Substitutions in a nanobody designed against Leifsonia GvpO

The target is the gas vesicle synthesis protein GvpO from Leifsonia, possibly a single domain of it: MDGDVTFEAVMQRPGLVDAVIRLTAGPGEPPAALRGRARYRDVEVWEVFVLDDSTDWPRRAVYRLVDRMDDDGDPVDDEP

The starting nanobody, numbered sequentially rather than by an antibody scheme, is: EVQLVESGGGVVQPGGSLRLSCAASGFTFSDYSMYWYRQAAGIERELIASITSDGRASYVDSVKGRFTISRDNSENTMYLQMNSLRAEDTGLYYCARTEVYRDEDGIIILFDAFYWGQGTLVTVSS

Computed backbone of the complex, before any changes:
Amino acid sequence: MDGDVTFEAVMQRPGLVDAVIRLTAGPGEPPAALRGRARYRDVEVWEVFVLDDSTDWPRRAVYRLVDRMDDDGDPVDDEP
Amino acid sequence: EVQLVESGGGVVQPGGSLRLSCAASGFTFSDYSMYWYRQAAGIERELIASITSDGRASYVDSVKGRFTISRDNSENTMYLQMNSLRAEDTGLYYCARTEVYRDEDGIIILFDAFYWGQGTLVTVSS
Repeated sequence: MDGDVTFEAVMQRPGLVDAVIRLTAGPGEPPAALRGRARYRDVEVWEVFVLDDSTDWPRRAVYRLVDRMDDDGDPVDDEP
Repeated sequence: EVQLVESGGGVVQPGGSLRLSCAASGFTFSDYSMYWYRQAAGIERELIASITSDGRASYVDSVKGRFTISRDNSENTMYLQMNSLRAEDTGLYYCARTEVYRDEDGIIILFDAFYWGQGTLVTVSS
């Protein structure tokens, strides 16, 4: 694992509190996108995040939510 | 054993202030992001604030500008300063530490917090 770094991935979702996780990545640039499984309004969803701010790399990288889908693959909007 | 103990709750009038504390033990506090949740009667727990290991804060829109999360890593303590309190802020307030993992397939699993304190009650009433 030469040069691997552990960093805080700050995952921003509109109107919600940031989720923060510790991830390991190879040396160099932070991952350009992250995909995750989360709960949203009591429903499990898929969320896709893209890199928004890497100023603090390798300590931290900030990601912005760009897509949220339910188990049927349908978009889940921020408003009901 | 991981332990989180909240304190500082009480009864205040609307517009008032309270400062909550969360004393942590049983883990390396400075390595973990921390969270404040609240729960009103009949409602699921609501995540209201998070703070990274080095102090970057995030808030739900309903408390932005009124609440401030902070931490003192040398004292293993997290705080929530609550100003301009409203009746809808009434509830049981919990500090939490969460475990968030990448599974075998590399998918990030964003869980609810795994470790909770007992909670401290905040009542905002005339």

Nothing here has been assayed; all structures and effects on binding are a model's predictions.

The starting design is the first reference. V100I alters a CDR3 valine that rests against target I21. The complex is predicted to form about as readily, and the reference is kept. I100 lies against target R22 instead, apparently trading one contact for another of similar worth.

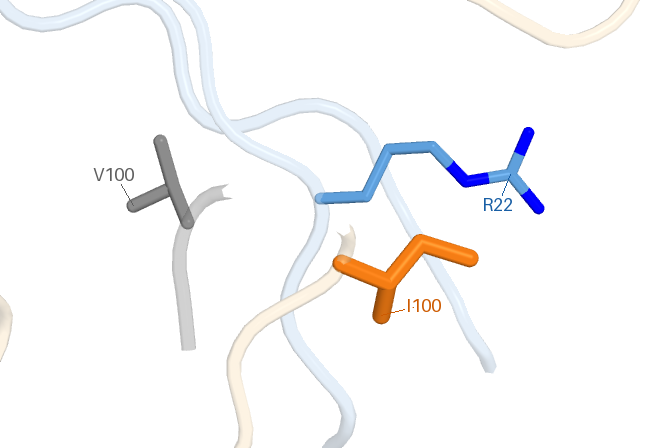
V100I beside target R22, with the old side chain gray, the new one orange and the target blue. The close-ups each come from a single predicted structure, whose polar contacts are dashed; the discussion ignores those that don't recur across predictions.

S58M replaces a CDR2 serine that touches target D18 and hydrogen-bonds to its backbone. Compared with the reference, this variant shows a large loss of predicted affinity. The model cannot place it reliably, perhaps because methionine lacks the hydroxyl for that bond.

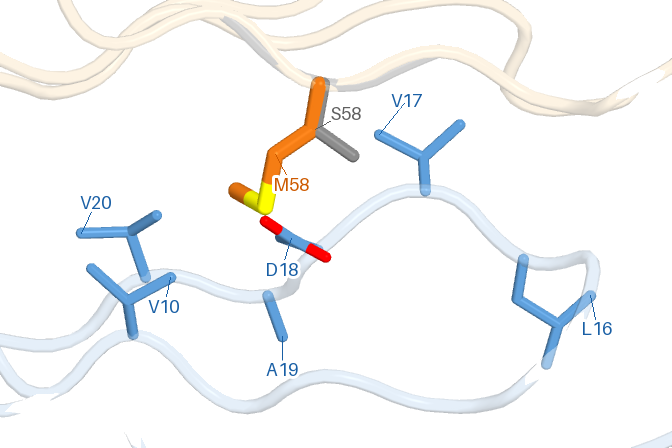
S58M overlaid on the reference pose, near target V17, D18 and A19.

R56T shortens a CDR2 arginine that lies against target R60 despite their shared positive charge. The computed change in binding is a large decrease. No dependable pose emerges, so the long side chain's packing may matter more than the repulsion.

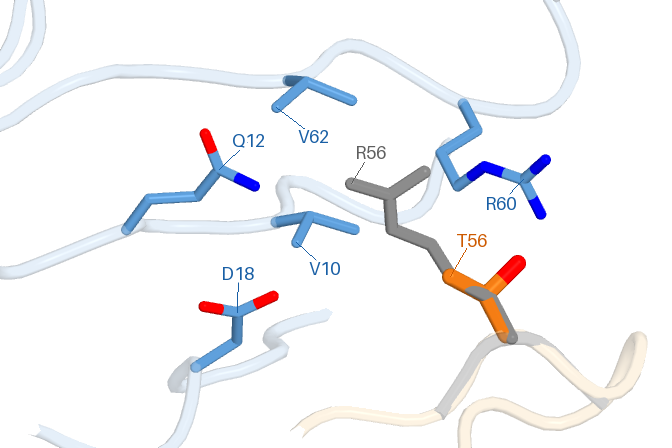
R56T overlaid on the reference pose, near target R60 and V62.

S50M changes another CDR2 serine hydrogen-bonded to the backbone of target D18. Given this substitution, the model expects greatly diminished binding. The binding mode is uncertain; methionine probably forfeits the bond and may crowd the site.

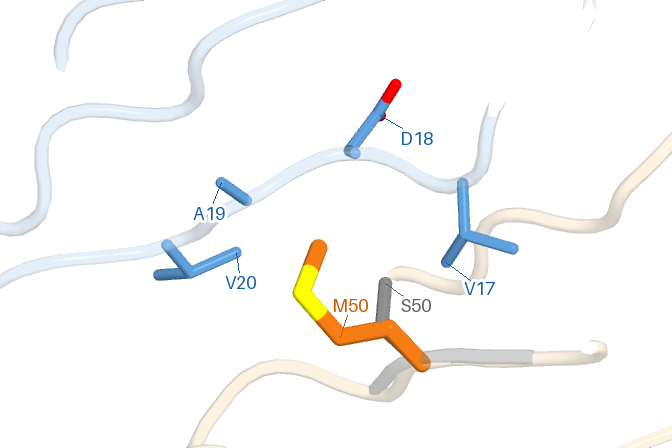
S50M overlaid on the reference pose, near target D18 and V20.

S53G removes the side chain of a CDR2 serine that hydrogen-bonds to target E8 through both hydroxyl and backbone. The complex is predicted to form far less readily. No clear pose results, plausibly because glycine loses one bond and loosens the loop making the other.

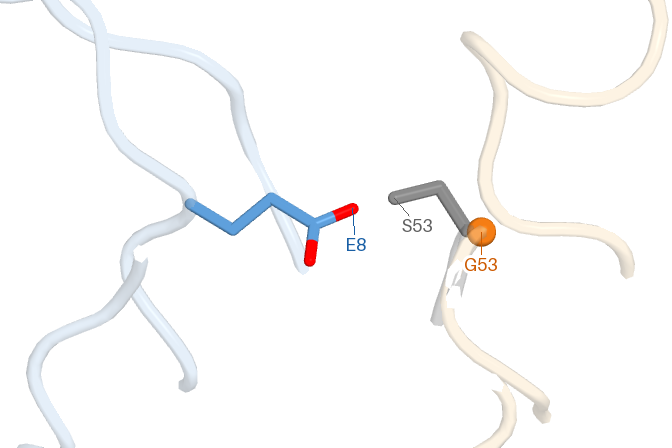
S53G overlaid on the reference pose, beside target E8.

Y59W, V100F and D112Y come together. In CDR2, Y59 grazes target L16 and V17; in CDR3, V100 meets target I21 and D112 has no stable partner. Relative to the reference, predicted affinity falls. The larger aromatics may fit poorly, but the pose is unresolved and none can be singled out.

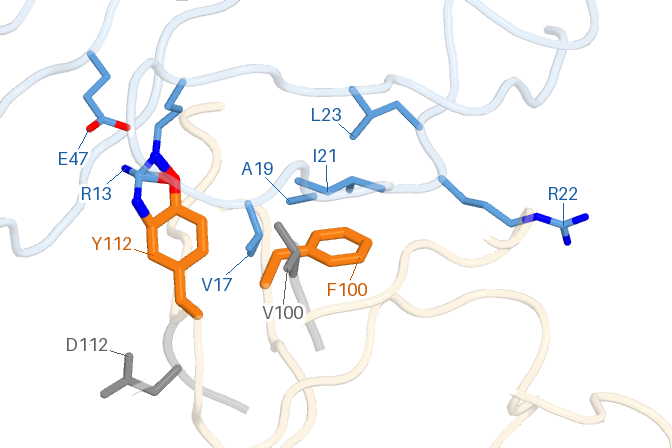
D112Y and V100F, with target R13, I21, R22 and E47.

S50K puts lysine in place of a serine bonded to the target D18 backbone. The modelled effect on binding is a steep decrease. The variant has no trustworthy pose, suggesting that a positive charge near this aspartate cannot replace a short hydrogen bond.

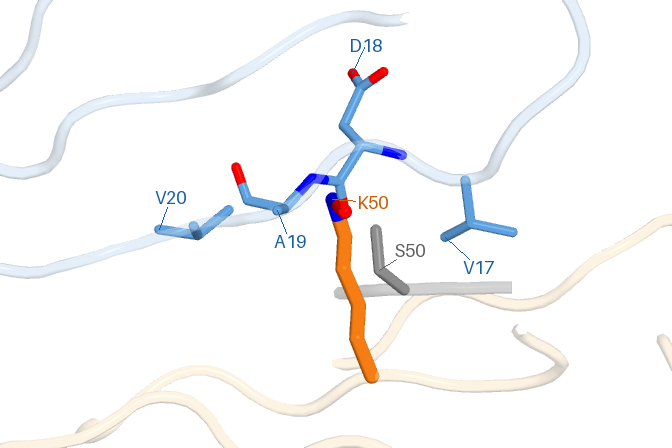
S50K with target V17 through V20.

S58H introduces a ring at the other serine bonded to the target D18 backbone. The model expects much weaker binding. Placement is again uncertain. Histidine can form hydrogen bonds but, like methionine, is probably too large to stand in for serine.

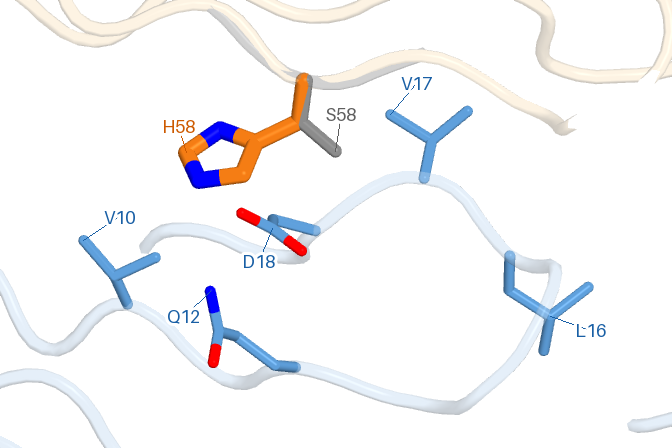
S58H overlaid on the reference pose, near target L16, V17 and D18.

Y35L replaces a CDR1 tyrosine that hydrogen-bonds to the backbone of target V20. The complex is predicted to form less readily. Its geometry is undetermined, though leucine's inability to make that bond is a likely cause.

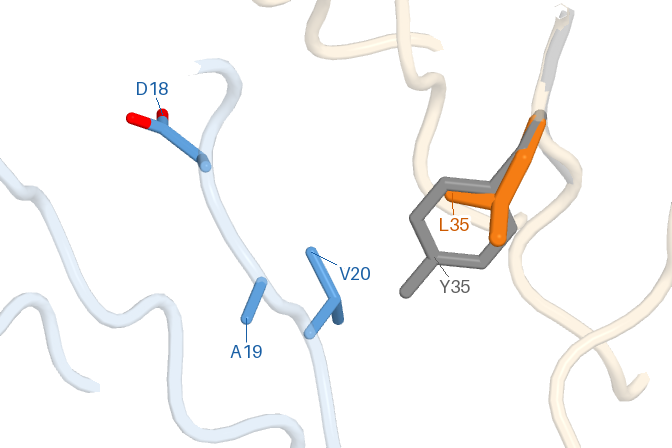
Y35L overlaid on the reference pose, near target A19 and V20.

S33P changes a CDR1 serine resting on target V20. Compared with the reference, the variant shows a large gain in predicted affinity and becomes the new reference. P33 touches the same valine, so contacts alone do not explain the gain. Its compact, nonpolar ring may suit that surface while stiffening the loop.

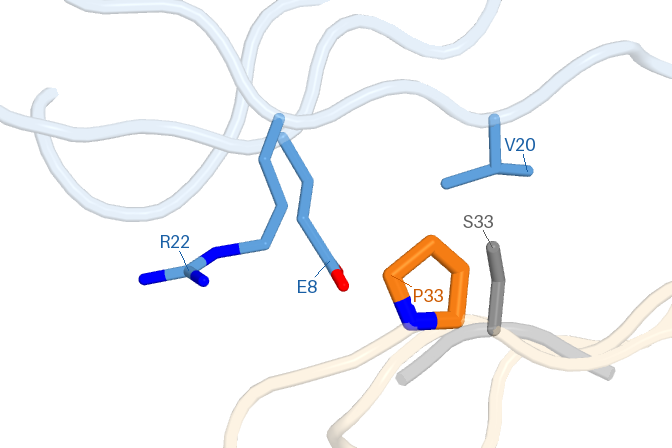
S33P with target E8, V20 and R22.

S53D places a carboxylate at the serine that hydrogen-bonds to target E8. The computed change in binding is a decrease. D53 holds no lasting contact, probably because the two acids repel. Binder P33, S50 and R56 lose contacts with target V20, D18 and R60, respectively, while binder D61 reaches target G15 and V100 reaches target A19.

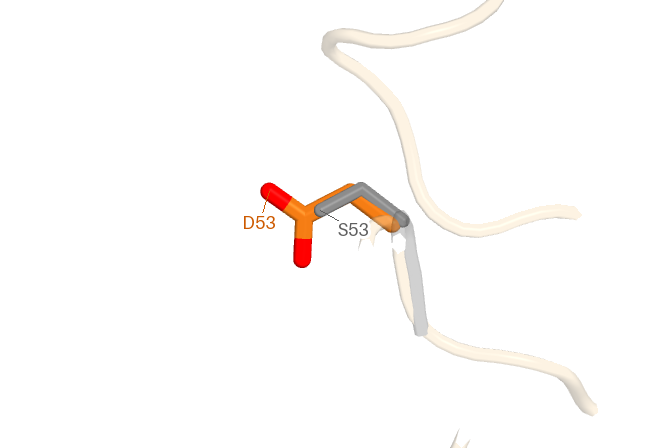
S53D, with the reference binder overlaid on the new pose.

P33Y exchanges the proline on target V20 for an aromatic residue. Given this substitution, the model expects sharply diminished binding. Y33 touches target E8, V10 and V20, but the pose shifts, and binder S50 and S53 each lose a hydrogen bond. The bulk seems to push CDR2 out of position.

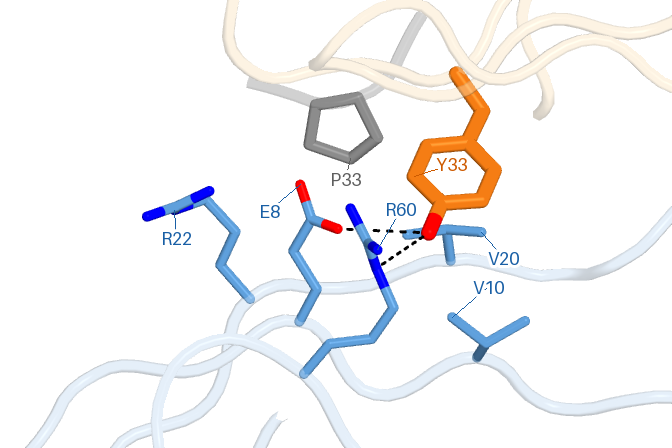
P33Y with target E8, V10 and V20.

Y35N, R102G and I108T are combined. Y35 bonds to the target V20 backbone; in CDR3, R102 brushes target T24, while I108 contacts target M11, I21, L23 and L34 and pairs backbones with target R35. The complex is predicted to form much less readily. In a shifted pose, N35 scarcely reaches target V20, G102 has no steady partner, and T108 hydrogen-bonds to target R35 and touches target W46. Losing the tyrosine's bond and the isoleucine's hydrophobic packing may both contribute.

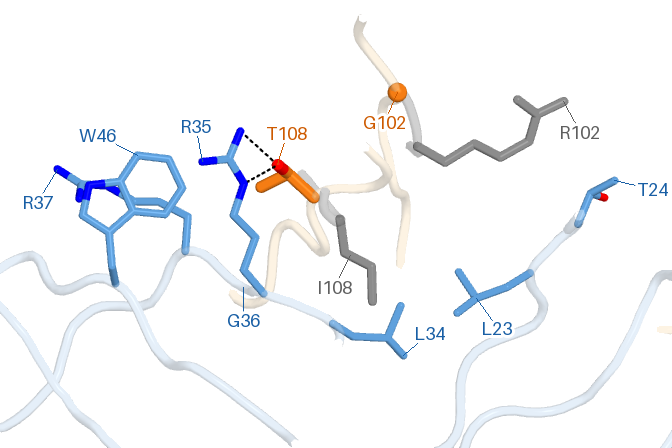
I108T and R102G with target T24, R35 and W46.

Y32H, Y35F and D54Q span CDR1 and CDR2. Y32 touches and hydrogen-bonds to target R22, Y35 bonds to target V20, and D54, close to target E8, forms salt bridges with target R59 and R60. Against the reference, the loss of predicted affinity is large. No reliable structure apportions it, although the missing hydroxyls and charge are plausible causes.

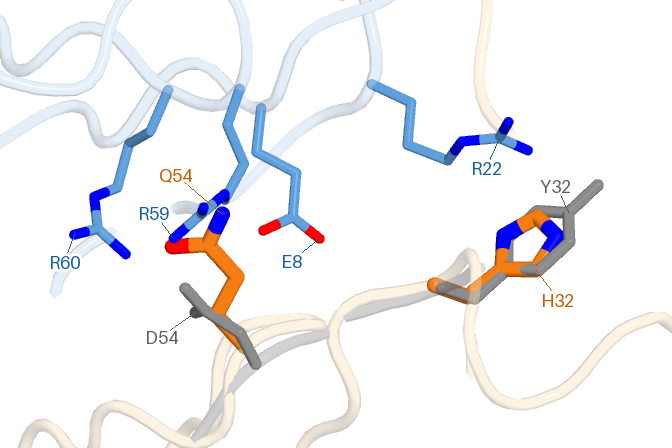
D54Q and Y32H overlaid on the reference pose, near target E8, R22, R59 and R60.

P33L swaps the proline on target V20 for leucine. The modelled effect on binding is a large decrease. The pose is undefined. Taken with serine and tyrosine, this suggests that proline's compactness or backbone constraint matters more than hydrophobicity alone.

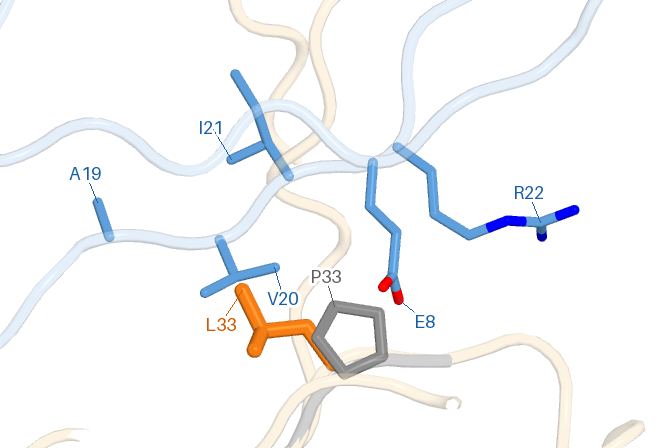
P33L overlaid on the reference pose, near target E8, V20 and I21.

D31R, S50V and Y59N are made jointly. The backbone of CDR1 D31 hydrogen-bonds to target R22, S50 bonds to target D18, and Y59 skims target V17. The model expects greatly diminished binding. R31 keeps its bond but presses a like charge against target R22, V50 touches target V17, D18 and V20 without a hydrogen bond, and N59 stays peripheral. Repulsion, the lost hydroxyl or both could be responsible.

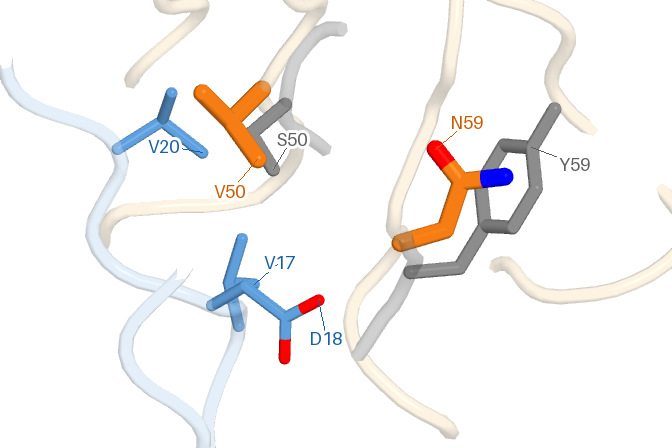
S50V and Y59N with target V17, D18 and V20.

D103V replaces a CDR3 aspartate with no persistent target contact. The complex is predicted to form more readily, and this variant, retaining S33P, becomes the reference. V103 nestles against target L23, A25, P31 and L34 and pairs backbones with target T24. Nearby, binder Y101 gains target I21 as V100 moves to target R22. Valine likely suits this nonpolar patch and favors a strand-like backbone.

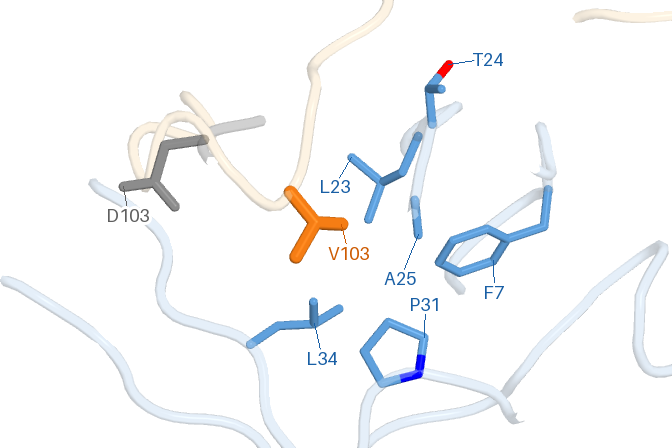
D103V near target L23, T24, A25, P31 and L34, with the previous binder overlaid on the new pose.

V100E, I109P and L110S all fall in CDR3. V100 touches target R22 and I109 touches target R37, while L110 pairs backbones with target R37 and covers a patch including target M11, I21 and F49. Compared with the reference, predicted affinity rises, and all three are retained. E100 forms a salt bridge with target R22, whereas P109 and S110 make only glancing contact. Binder G106 and I108 gain backbone bonds to target R35, though V103 and I108 shed some packing. The salt bridge and rearranged loop may outweigh those losses, but no substitution's share is isolated.

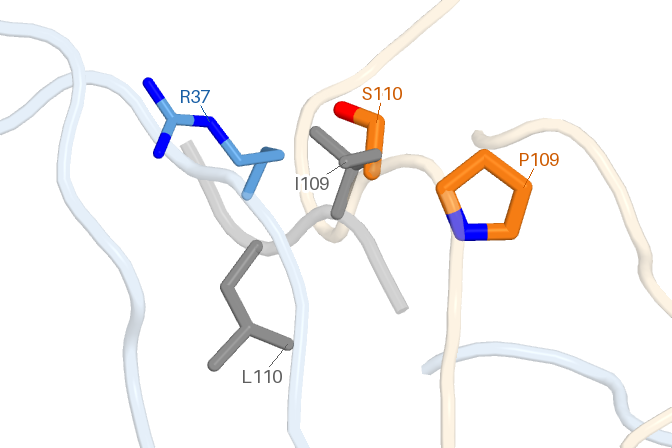
L110S and I109P near target R37, with the previous binder overlaid on the new pose.

The best design carries S33P, V100E, D103V, I109P and L110S and is predicted to bind far better than the start: EVQLVESGGGVVQPGGSLRLSCAASGFTFSDYPMYWYRQAAGIERELIASITSDGRASYVDSVKGRFTISRDNSENTMYLQMNSLRAEDTGLYYCARTEEYRVEDGIIPSFDAFYWGQGTLVTVSS

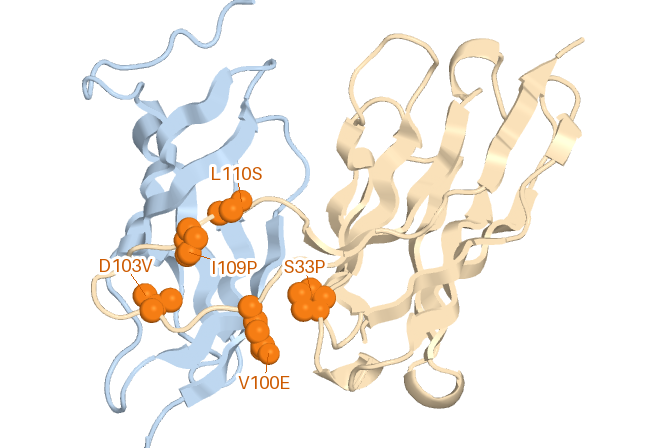
The final complex, with the target pale blue, the binder pale orange and side chains differing from the start as orange spheres.

The predictions favor a binder that hydrogen-bonds to GvpO's exposed backbone with closely fitting residues. In CDR1, that means proline at 33 against target V20 and tyrosine at 35 reaching its backbone. In CDR2, it means small hydroxyl side chains: S50 and S58 for the target D18 backbone, and S53 for target E8. Arginine is preferred to threonine at 56, and D54 plausibly complements target R59 and R60.

In CDR3, they favor a nonpolar V103 on target L23 and L34, with backbone pairing from binder Y101, V103, G106, I108 and F111 along target R22, T24, R35 and R37. Binder F111 also covers target M11 and F49. An acid at 100 facing target R22 is supported only alongside P109 and S110. The predictions disfavor bulky residues at binder positions 33, 50 and 58, glycine or an acid at 53, and loss of the tyrosine at 35.